The target is the nucleoid-associated protein IPM51_12750 from Bacteroidota.

Target sequence: MLGKMGDMYAKLKEAKKLADEIKNKLEQTLVEGEAASGDIKVQVNGNRKVLSVTIASAVQHGDKIFLEENIVKALNEALIKAEKLNEEEMKKAAGGILPGFS

Starting antibody Fv, numbered sequentially along each chain: VH: QVQLVQSGAEVKKPGSSVKVSCKASGGLISKDAIGWVRQAPGQGLEWVGSVVPVLDYTNYARKFQGRVTITADKSSNIAYMELTSLRFEDTAVYYCARQRLDRLSPGIYLLHSAMDVWGQGTTVTVSS VL: QSALTQPPSASGSPGQSVTISCTGTYNGGVNLVQPSWYQQHAGKVPKLMIFEVSKRPSGVPDRFSGSKSGNTASLTVSGLQAEDEADYYCSSKIGDTVFLVFGGGTKLTVL

Backbone model:
């Protein structure tokens, strides 16, 4: 029993180490979202932190509702991509450590 | 191989501005990122900011926000750093350096923090 | 004060090994994100020696090695040679910030 618990503990410890390394890698990843045909662009990182919003002059000085709706659209696109990237990276790590999850 | 060549030394008065150029050869700045690092006399290295031209994205150290503008001109293959409202403590050597940028998929890039190619440095002296 | 703390100096004799530490001391031991190490000889530009914790650029001898444990990165120079006398800087993004930070530097003396 103790040997089997020791083996599971070692696997869980390695899984956490890999998860932490994935978080570090994703911190350096830039994920772009866009809306309004590229006139609104957003950058988030792979850990879903919003880094910047860029708005073309024509949209900045145009309709307020259009601007607000498209900022939300661009943000959600970027955040969805970042979430999907995180899931893909975590699945790869789990498949390498916990065979049978693949 | 990529090389970075910077503009010459500058002597400036307090309250003025300086614009340092960094010309790349053997590679395109539009495919990577350019970071700026300064070193005051007898002091360590200090990151000023970086530009990622393909994303039109800049990131500045908090202490320089509001005074620094970093740009890239893809057609001339030159990056620029402009620092305004100069003070005596801005006296330093200013380096540009390449940070690699890997495109993982459309709209997803890995920006390496490591600076693998450095310019020769530009001495900026702020004095009365 | 930098958020990355390095000892101000280190020394060793030719042939020995020296390890230089770099610890994230900002706000409760901040995690280092892909630390790098730079060598700078007096009057010269910095040179990248280690990136992504432990990787060496082409042309950097394998006697330079890097590691990381928790919020501390380490540069080890084995088989110390006179030419290794230089300033060494670590660099990293700190935790969840967008900022790149350099350590204060370590002057390595070869005795």
């Amino acid at each position: 029993m103790l040997g089997k618990m020791g083996d599971m503990y070692a696997k869980l410890k390695e899984a956490k180490k890999l998860a932490d390394e994935i978080k570090n890698k994703l911190e350096q990843t830039l994920v772009e979202g866009e809306a309004a045909s590229g006139d609104i662009k957003v950058q988030v990182n792979g850990n879903r932190k919003v880094l910047s919003v860029t708005i073309a002059s024509a949209v900045q000085h145009g309709d307020k509702i259009f601007l607000e709706e498209n900022i939300v659209k661009a943000l959600n696109e970027a955040l969805i991509k970042a979430e999907k990237l995180n899931e893909e990276e975590m699945k790869k790590a789990a498949g390498g450590i916990l065979p049978g999850f693949s | 191989q990529v090389q970075l060549v910077q503009s010459g030394a500058e002597v400036k008065k307090p309250g003025s501005s300086v614009k340092v150029s960094c010309k790349a050869s053997g590679g395109l700045i539009s495919k990577d990122a350019i970071g700026w690092v300064r070193q005051a006399p007898g002091q360590g290295l200090e990151w000023v900011g970086s530009v990622v031209p393909v994303l039109d994205y800049t990131n500045y150290a908090r202490k320089f926000q509001g005074r620094v503008t970093i740009t890239a001109d893809k057609s001339s293959n030159i990056a620029y750093m402009e620092l305004t409202s100069l003070r005596f403590e801005d006296t330093a050597v200013y380096y540009c350096a390449r940070q690699r940028l890997d495109r993982l998929s459309p709209g997803i890039y890995l920006l390496h923090s490591a600076m693998d190619v450095w310019g020769q440095g530009t001495t900026v002296t702020v004095s009365s | 004060q930098s958020a990355l703390t390095q000892p101000p100096s280190a020394s060793g004799s030719p042939g020995q090994s020296v390890t230089i530490s770099c610890t994230g001391t900002y706000n409760g031991g901040v995690n280092l994100v892909q630390p790098s190490w730079y060598q700078q000889h007096a009057g010269k530009v910095p040179k990248l020696m280690i990136f992504e914790v432990s990787k060496r650029p082409s042309g950097v001898p394998d006697r330079f090695s890097g590691s990381k444990s928790g919020n501390t990165a380490s540069l080890t120079v084995s088989g110390l040679q006179a030419e290794d006398e230089a300033d060494y800087y670590c660099s990293s993004k700190i935790g969840d910030t967008v900022f790149l930070v350099f350590g204060g530097g370590t002057k390595l003396t070869v005795l």

Every structure and every effect on binding described here was predicted by computation, not measured.

## Round 1: heavy G107S and S113L, light K93R

Heavy G107S and S113L in CDR-H3, with light K93R in CDR-L3, made the modelled interaction stronger. Heavy Ser107 kept the glycine's backbone hydrogen bond to Glu32 on a target strand, while also packing against that residue and hydrogen bonding to target Lys81. Heavy Leu113 exchanged a backbone hydrogen bond to target Gln28 for packing against it. Light Lys93 had only grazed the target, whereas the arginine lay against target Glu27 and hydrogen bonded to both the backbone and side chain of target Asn24.

A few packing contacts disappeared elsewhere, and no one mutation could be credited from this round alone. All three were carried forward as the working design.

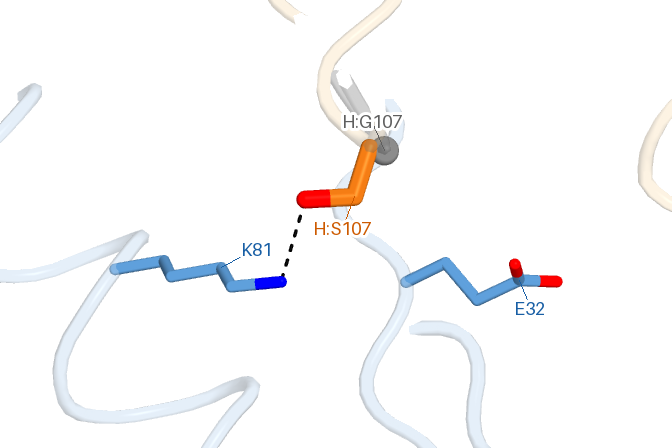
Heavy G107S beside target Glu32 and Lys81, with the old side chain in gray, the new one in orange and target residues in blue. Throughout, dashed lines are the polar contacts of just the one model drawn; the discussion ignores those that don't recur across predictions.

## Round 2: heavy L111A and L113I, light G95L

The modelled interaction became much weaker with heavy L111A, heavy L113I and light G95L. Heavy Ala111 retained the backbone-to-backbone bond with target Gln28 but lost the other hydrogen bond to it, and heavy Ile113 scarcely reached that glutamine. Light Leu95 added packing on target Glu27, but the neighboring light Asp96 now sat close to that like charge. A looser hold on the glutamine and repulsion between the acids may both have contributed. None of the mutations was kept.

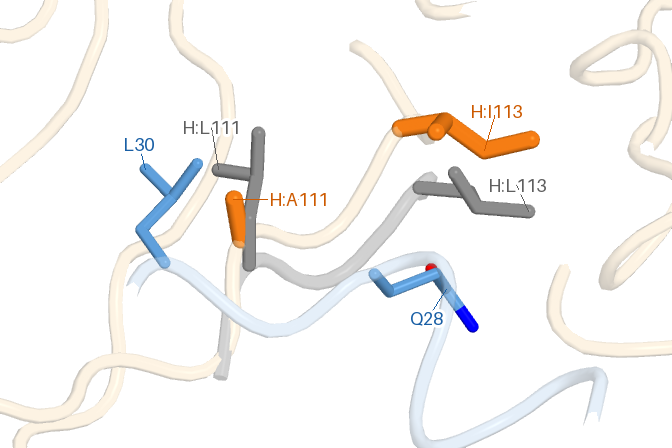
Heavy L111A and L113I with target Gln28 and Leu30.

## Round 3: heavy L113S

Heavy L113S, a return to the starting residue, weakened the modelled interaction sharply. The leucine had packed against target Gln28, and with serine the antibody could no longer be placed reliably on the target. This isolated heavy Leu113 as important to the working design, probably because its nonpolar bulk covered the glutamine in a way that serine could not. The leucine stayed.

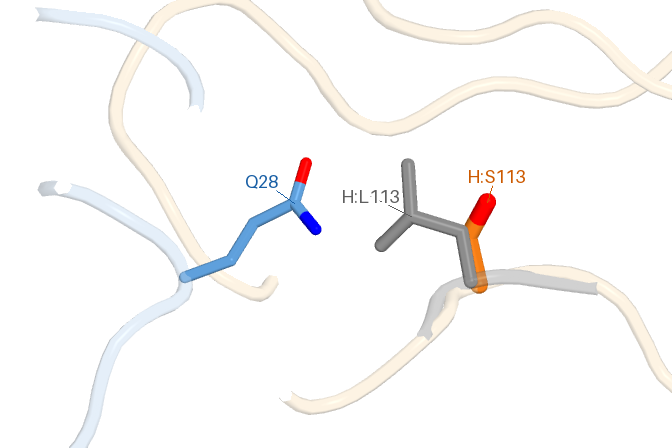
Heavy L113S near target Gln28, with the variant superimposed on the working design's pose.

## Round 4: heavy L113S, light V33P and R93K

Combining heavy L113S with light V33P and R93K gave a weaker modelled interaction, and the set was dropped. Heavy Ser113 made a backbone hydrogen bond to target Gln28 in place of the leucine's packing. In CDR-L1, light Pro33 rested on target Asn24 as valine had. Light Lys93 gave up the arginine's hydrogen bonds to that asparagine, instead bonding to the backbone of target Glu27 and touching Gln28.

The setback was smaller than with heavy L113S alone, suggesting that the cost of serine depended on its surroundings.

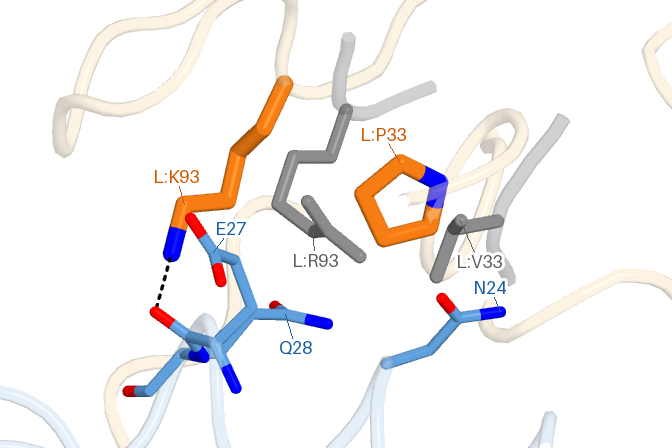
Light R93K and V33P with target Asn24, Glu27 and Gln28.

## Round 5: light Q34Y

Light Q34Y, in CDR-L1, strengthened the modelled interaction. The original glutamine had made only marginal contact with target Gln28. Tyrosine packed against Asn24, Lys25 and Gln28 on the target helix and hydrogen bonded to the Lys25 backbone, while light Arg93 gained a hydrogen bond to target Gln28.

The ring probably filled underused space, offering a broad face to the methylene groups of these polar residues while retaining a polar tip. Light Tyr34 joined the working design.

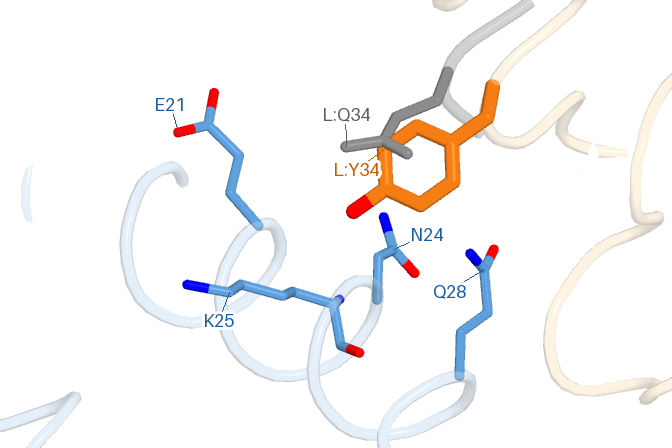
Light Q34Y among target Glu21, Asn24, Lys25 and Gln28.

## Round 6: heavy L55S, L110Y and L111K

With heavy L55S, L110Y and L111K, the modelled interaction was far weaker. Heavy Leu55 in CDR-H2 had covered target Leu30, Glu32 and Gln43. In CDR-H3, heavy Leu110 had lain against target Lys25 and Gln28, and heavy Leu111 had bonded to that glutamine through its backbone. The variant had no trustworthy pose, so its contacts could not be read. Replacing these leucines with more polar residues plausibly disturbed both loops, and the working design was left unchanged.

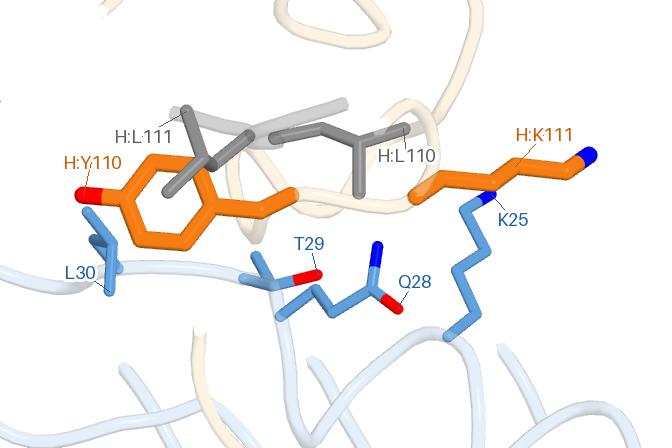
Heavy L110Y and L111K overlaid on the working design's pose, near target Lys25, Gln28, Thr29 and Leu30.

## Round 7: heavy L55N and L110G, light R93L

Heavy L55N, heavy L110G and light R93L greatly weakened the modelled interaction and were discarded. Again no dependable pose emerged. On chemical grounds, heavy Asn55 would put an amide against hydrophobic target Leu30, heavy Gly110 would remove the packing on target Lys25 and Gln28, and light Leu93 could not make the arginine's side-chain hydrogen bonds. Their individual costs could not be separated.

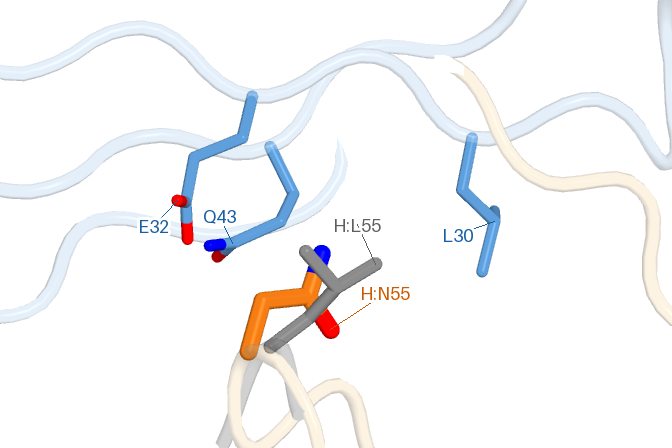
Heavy L55N placed in the working design's pose, beside target Leu30, Glu32 and Gln43.

## Round 8: heavy Y57R and L110E, light V33I

A much weaker modelled interaction followed heavy Y57R, heavy L110E and light V33I. Heavy Tyr57 in CDR-H2 had spanned Leu30, Gln43, Leu51 and Ser52 on the target's strands, but arginine touched only Leu51. Heavy Glu110 hydrogen bonded to target Gln28 yet lost contact with target Lys25, despite their opposite charges. Light Ile33 packed on target Glu27 instead of Asn24.

A new salt bridge between light Asp96 and target Lys49 apparently did not offset the lost packing, which included that of heavy Leu113 on target Gln28. The set was not retained.

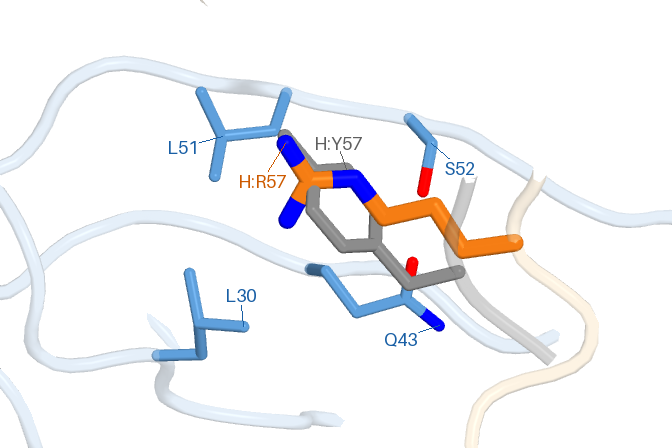
Heavy Y57R with target Leu30, Gln43, Leu51 and Ser52.

## Round 9: heavy Y57F and S107G, light V33N

Heavy Y57F, heavy S107G and light V33N left the modelled interaction weaker, so the working design stood. Heavy Phe57 preserved the tyrosine's packing, and light Asn33 added a hydrogen bond to target Asn24. Heavy Gly107, however, lost the serine's packing on target Glu32 and its bond to target Lys81. Light Tyr34 and Arg93 also lost hydrogen bonds to the target helix.

These losses may have outweighed the gains, which included a salt bridge from heavy Asp56 to target Lys41, but no single mutation could be blamed.

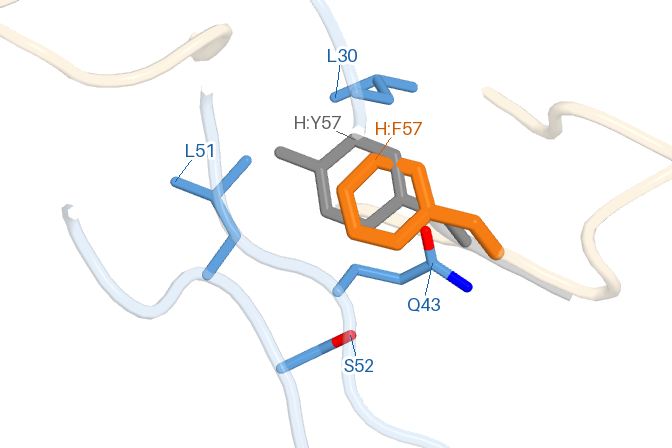
Heavy Y57F against target Leu30, Gln43, Leu51 and Ser52.

## Round 10: heavy L111D

On its own, heavy L111D made the modelled interaction much weaker and was rejected. The leucine's hydrogen bonds to target Gln28 came from its backbone, so aspartate might in principle have kept them, yet the complex could not be modelled with confidence. One possibility is that a carboxylate was poorly tolerated near hydrophobic target Leu30. Another is that the leucine helped hold the loop in shape.

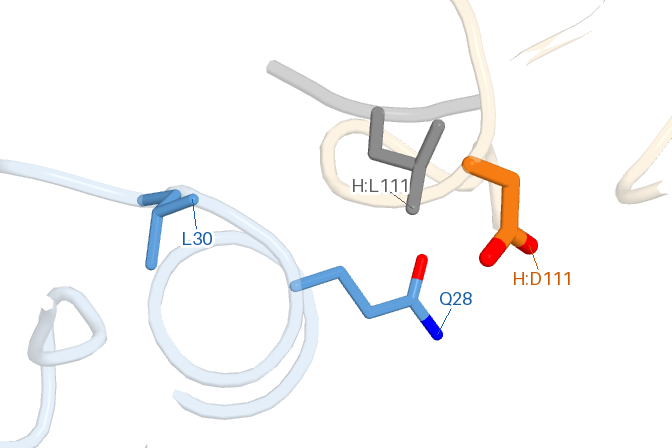
Heavy L111D near target Gln28 and Leu30.

## Round 11: heavy L113Y

Heavy L113Y weakened the modelled interaction. Tyrosine packed on target Gln28 just as leucine had, so the contacts did not explain the difference. A rigid ring may simply have fitted less comfortably here, and the leucine was retained.

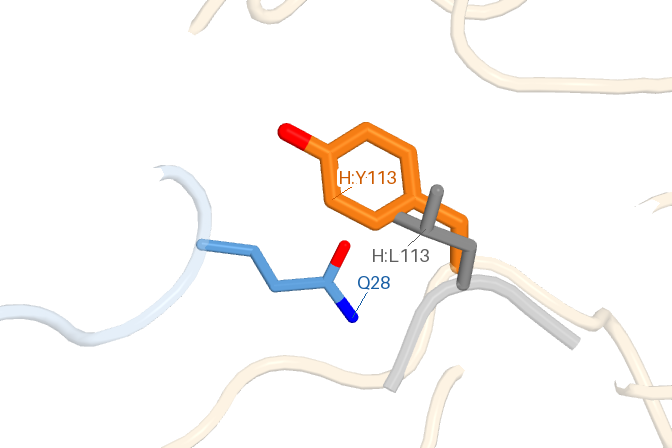
Heavy L113Y beside target Gln28.

## Round 12: light V33L

With light V33L, the modelled interaction got weaker. Both side chains packed on target Asn24, but light Arg93 traded its hydrogen bond to that residue's backbone for a salt bridge with target Glu27. The longer leucine may have nudged the arginine into a less favorable arrangement. Valine remained in the working design.

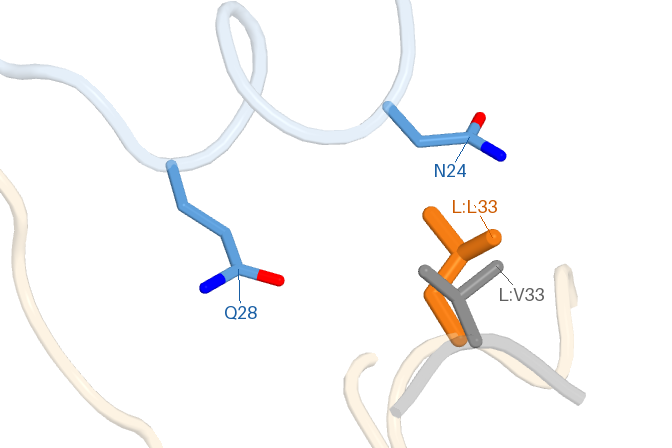
Light V33L with target Asn24 and Gln28.

## Round 13: heavy Y57S, light D96W and V98K

Heavy Y57S together with light D96W and V98K produced a far weaker modelled interaction. Heavy Ser57 replaced the ring's broad packing with only a hydrogen bond to target Gln43. In CDR-L3, light Trp96 lay against target Lys23 and Glu27 but forfeited the aspartate's salt bridge to Lys23. Light Lys98 reached target Leu51, whereas valine had merely brushed target Glu27.

Several contacts with the target helix also lapsed. The new packing seemingly could not replace the ring and the charge pair, and nothing was carried forward.

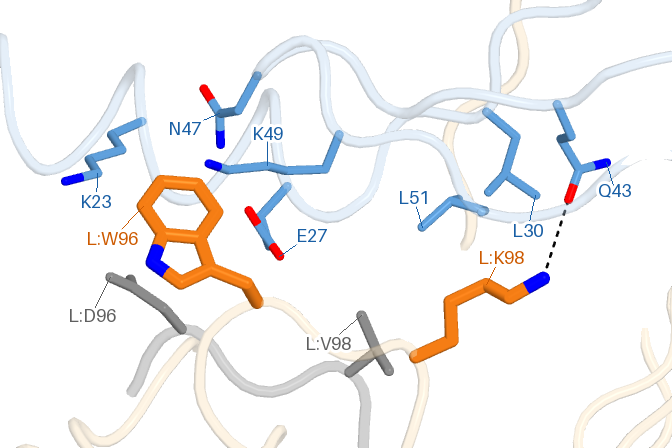
Light D96W and V98K with target residues including Lys23, Glu27, Lys49 and Leu51.

## Round 14: heavy L111N and L113H, light R93N

After heavy L111N, heavy L113H and light R93N, the modelled interaction was much weaker, and the variant was set aside. All three original residues had contacted target Gln28, with light Arg93 also reaching target Asn24 and Glu27. There was no reliable pose to inspect, but changing so much around one glutamine probably dismantled the site that held it.

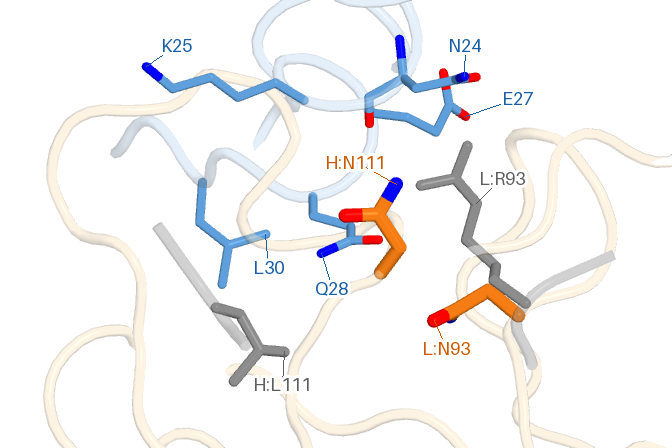
Light R93N and heavy L111N superimposed on the working design's pose, with target Asn24, Lys25, Glu27, Gln28 and Leu30.

## The final design

The best design was the one from round 5, carrying heavy G107S and S113L and light Q34Y and K93R. Its modelled interaction was much stronger than that of the starting antibody, and its interface was predicted with confidence.

Final sequence: VH: QVQLVQSGAEVKKPGSSVKVSCKASGGLISKDAIGWVRQAPGQGLEWVGSVVPVLDYTNYARKFQGRVTITADKSSNIAYMELTSLRFEDTAVYYCARQRLDRLSPSIYLLHLAMDVWGQGTTVTVSS VL: QSALTQPPSASGSPGQSVTISCTGTYNGGVNLVYPSWYQQHAGKVPKLMIFEVSKRPSGVPDRFSGSKSGNTASLTVSGLQAEDEADYYCSSRIGDTVFLVFGGGTKLTVL

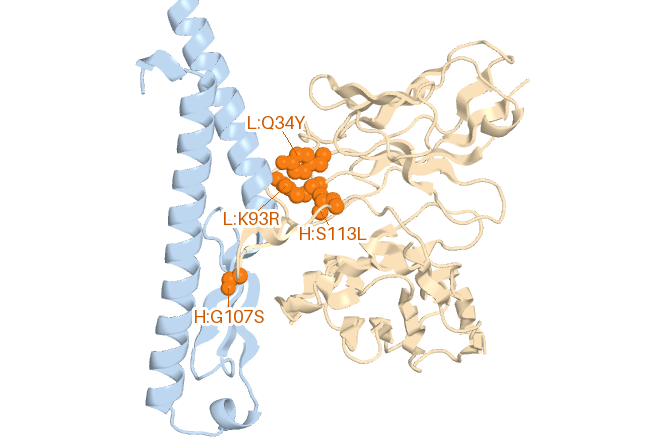
The whole final complex, with the target in pale blue, the binder in pale orange and the side chains that differ from the start as orange spheres.

## What the target wants from a binder

The predictions favored a CDR-H3 backbone paired with the target, through heavy Ser107, Tyr109 and Leu111 to target Glu32, Leu30 and Gln28, and close packing around that glutamine. Single mutations gave the clearest support to leucine at heavy 111 and 113, tyrosine at light 34, and valine over leucine at light 33.

Evidence from combined mutations was less direct. It favored leucine at heavy 55 and an aromatic ring at heavy 57 over the target's strands, and serine at heavy 107 to reach target Lys81. Along the target helix, it favored leucine at heavy 110, a long hydrogen-bonding arginine at light 93, and aspartate at light 96 opposite target Lys23.

The predictions argued against an acid at heavy 111, serine or tyrosine at heavy 113, and trading broad packing for scattered polar contacts. Even new salt bridges did not strengthen the modelled interaction when existing hydrogen bonds to the helix were lost along the way.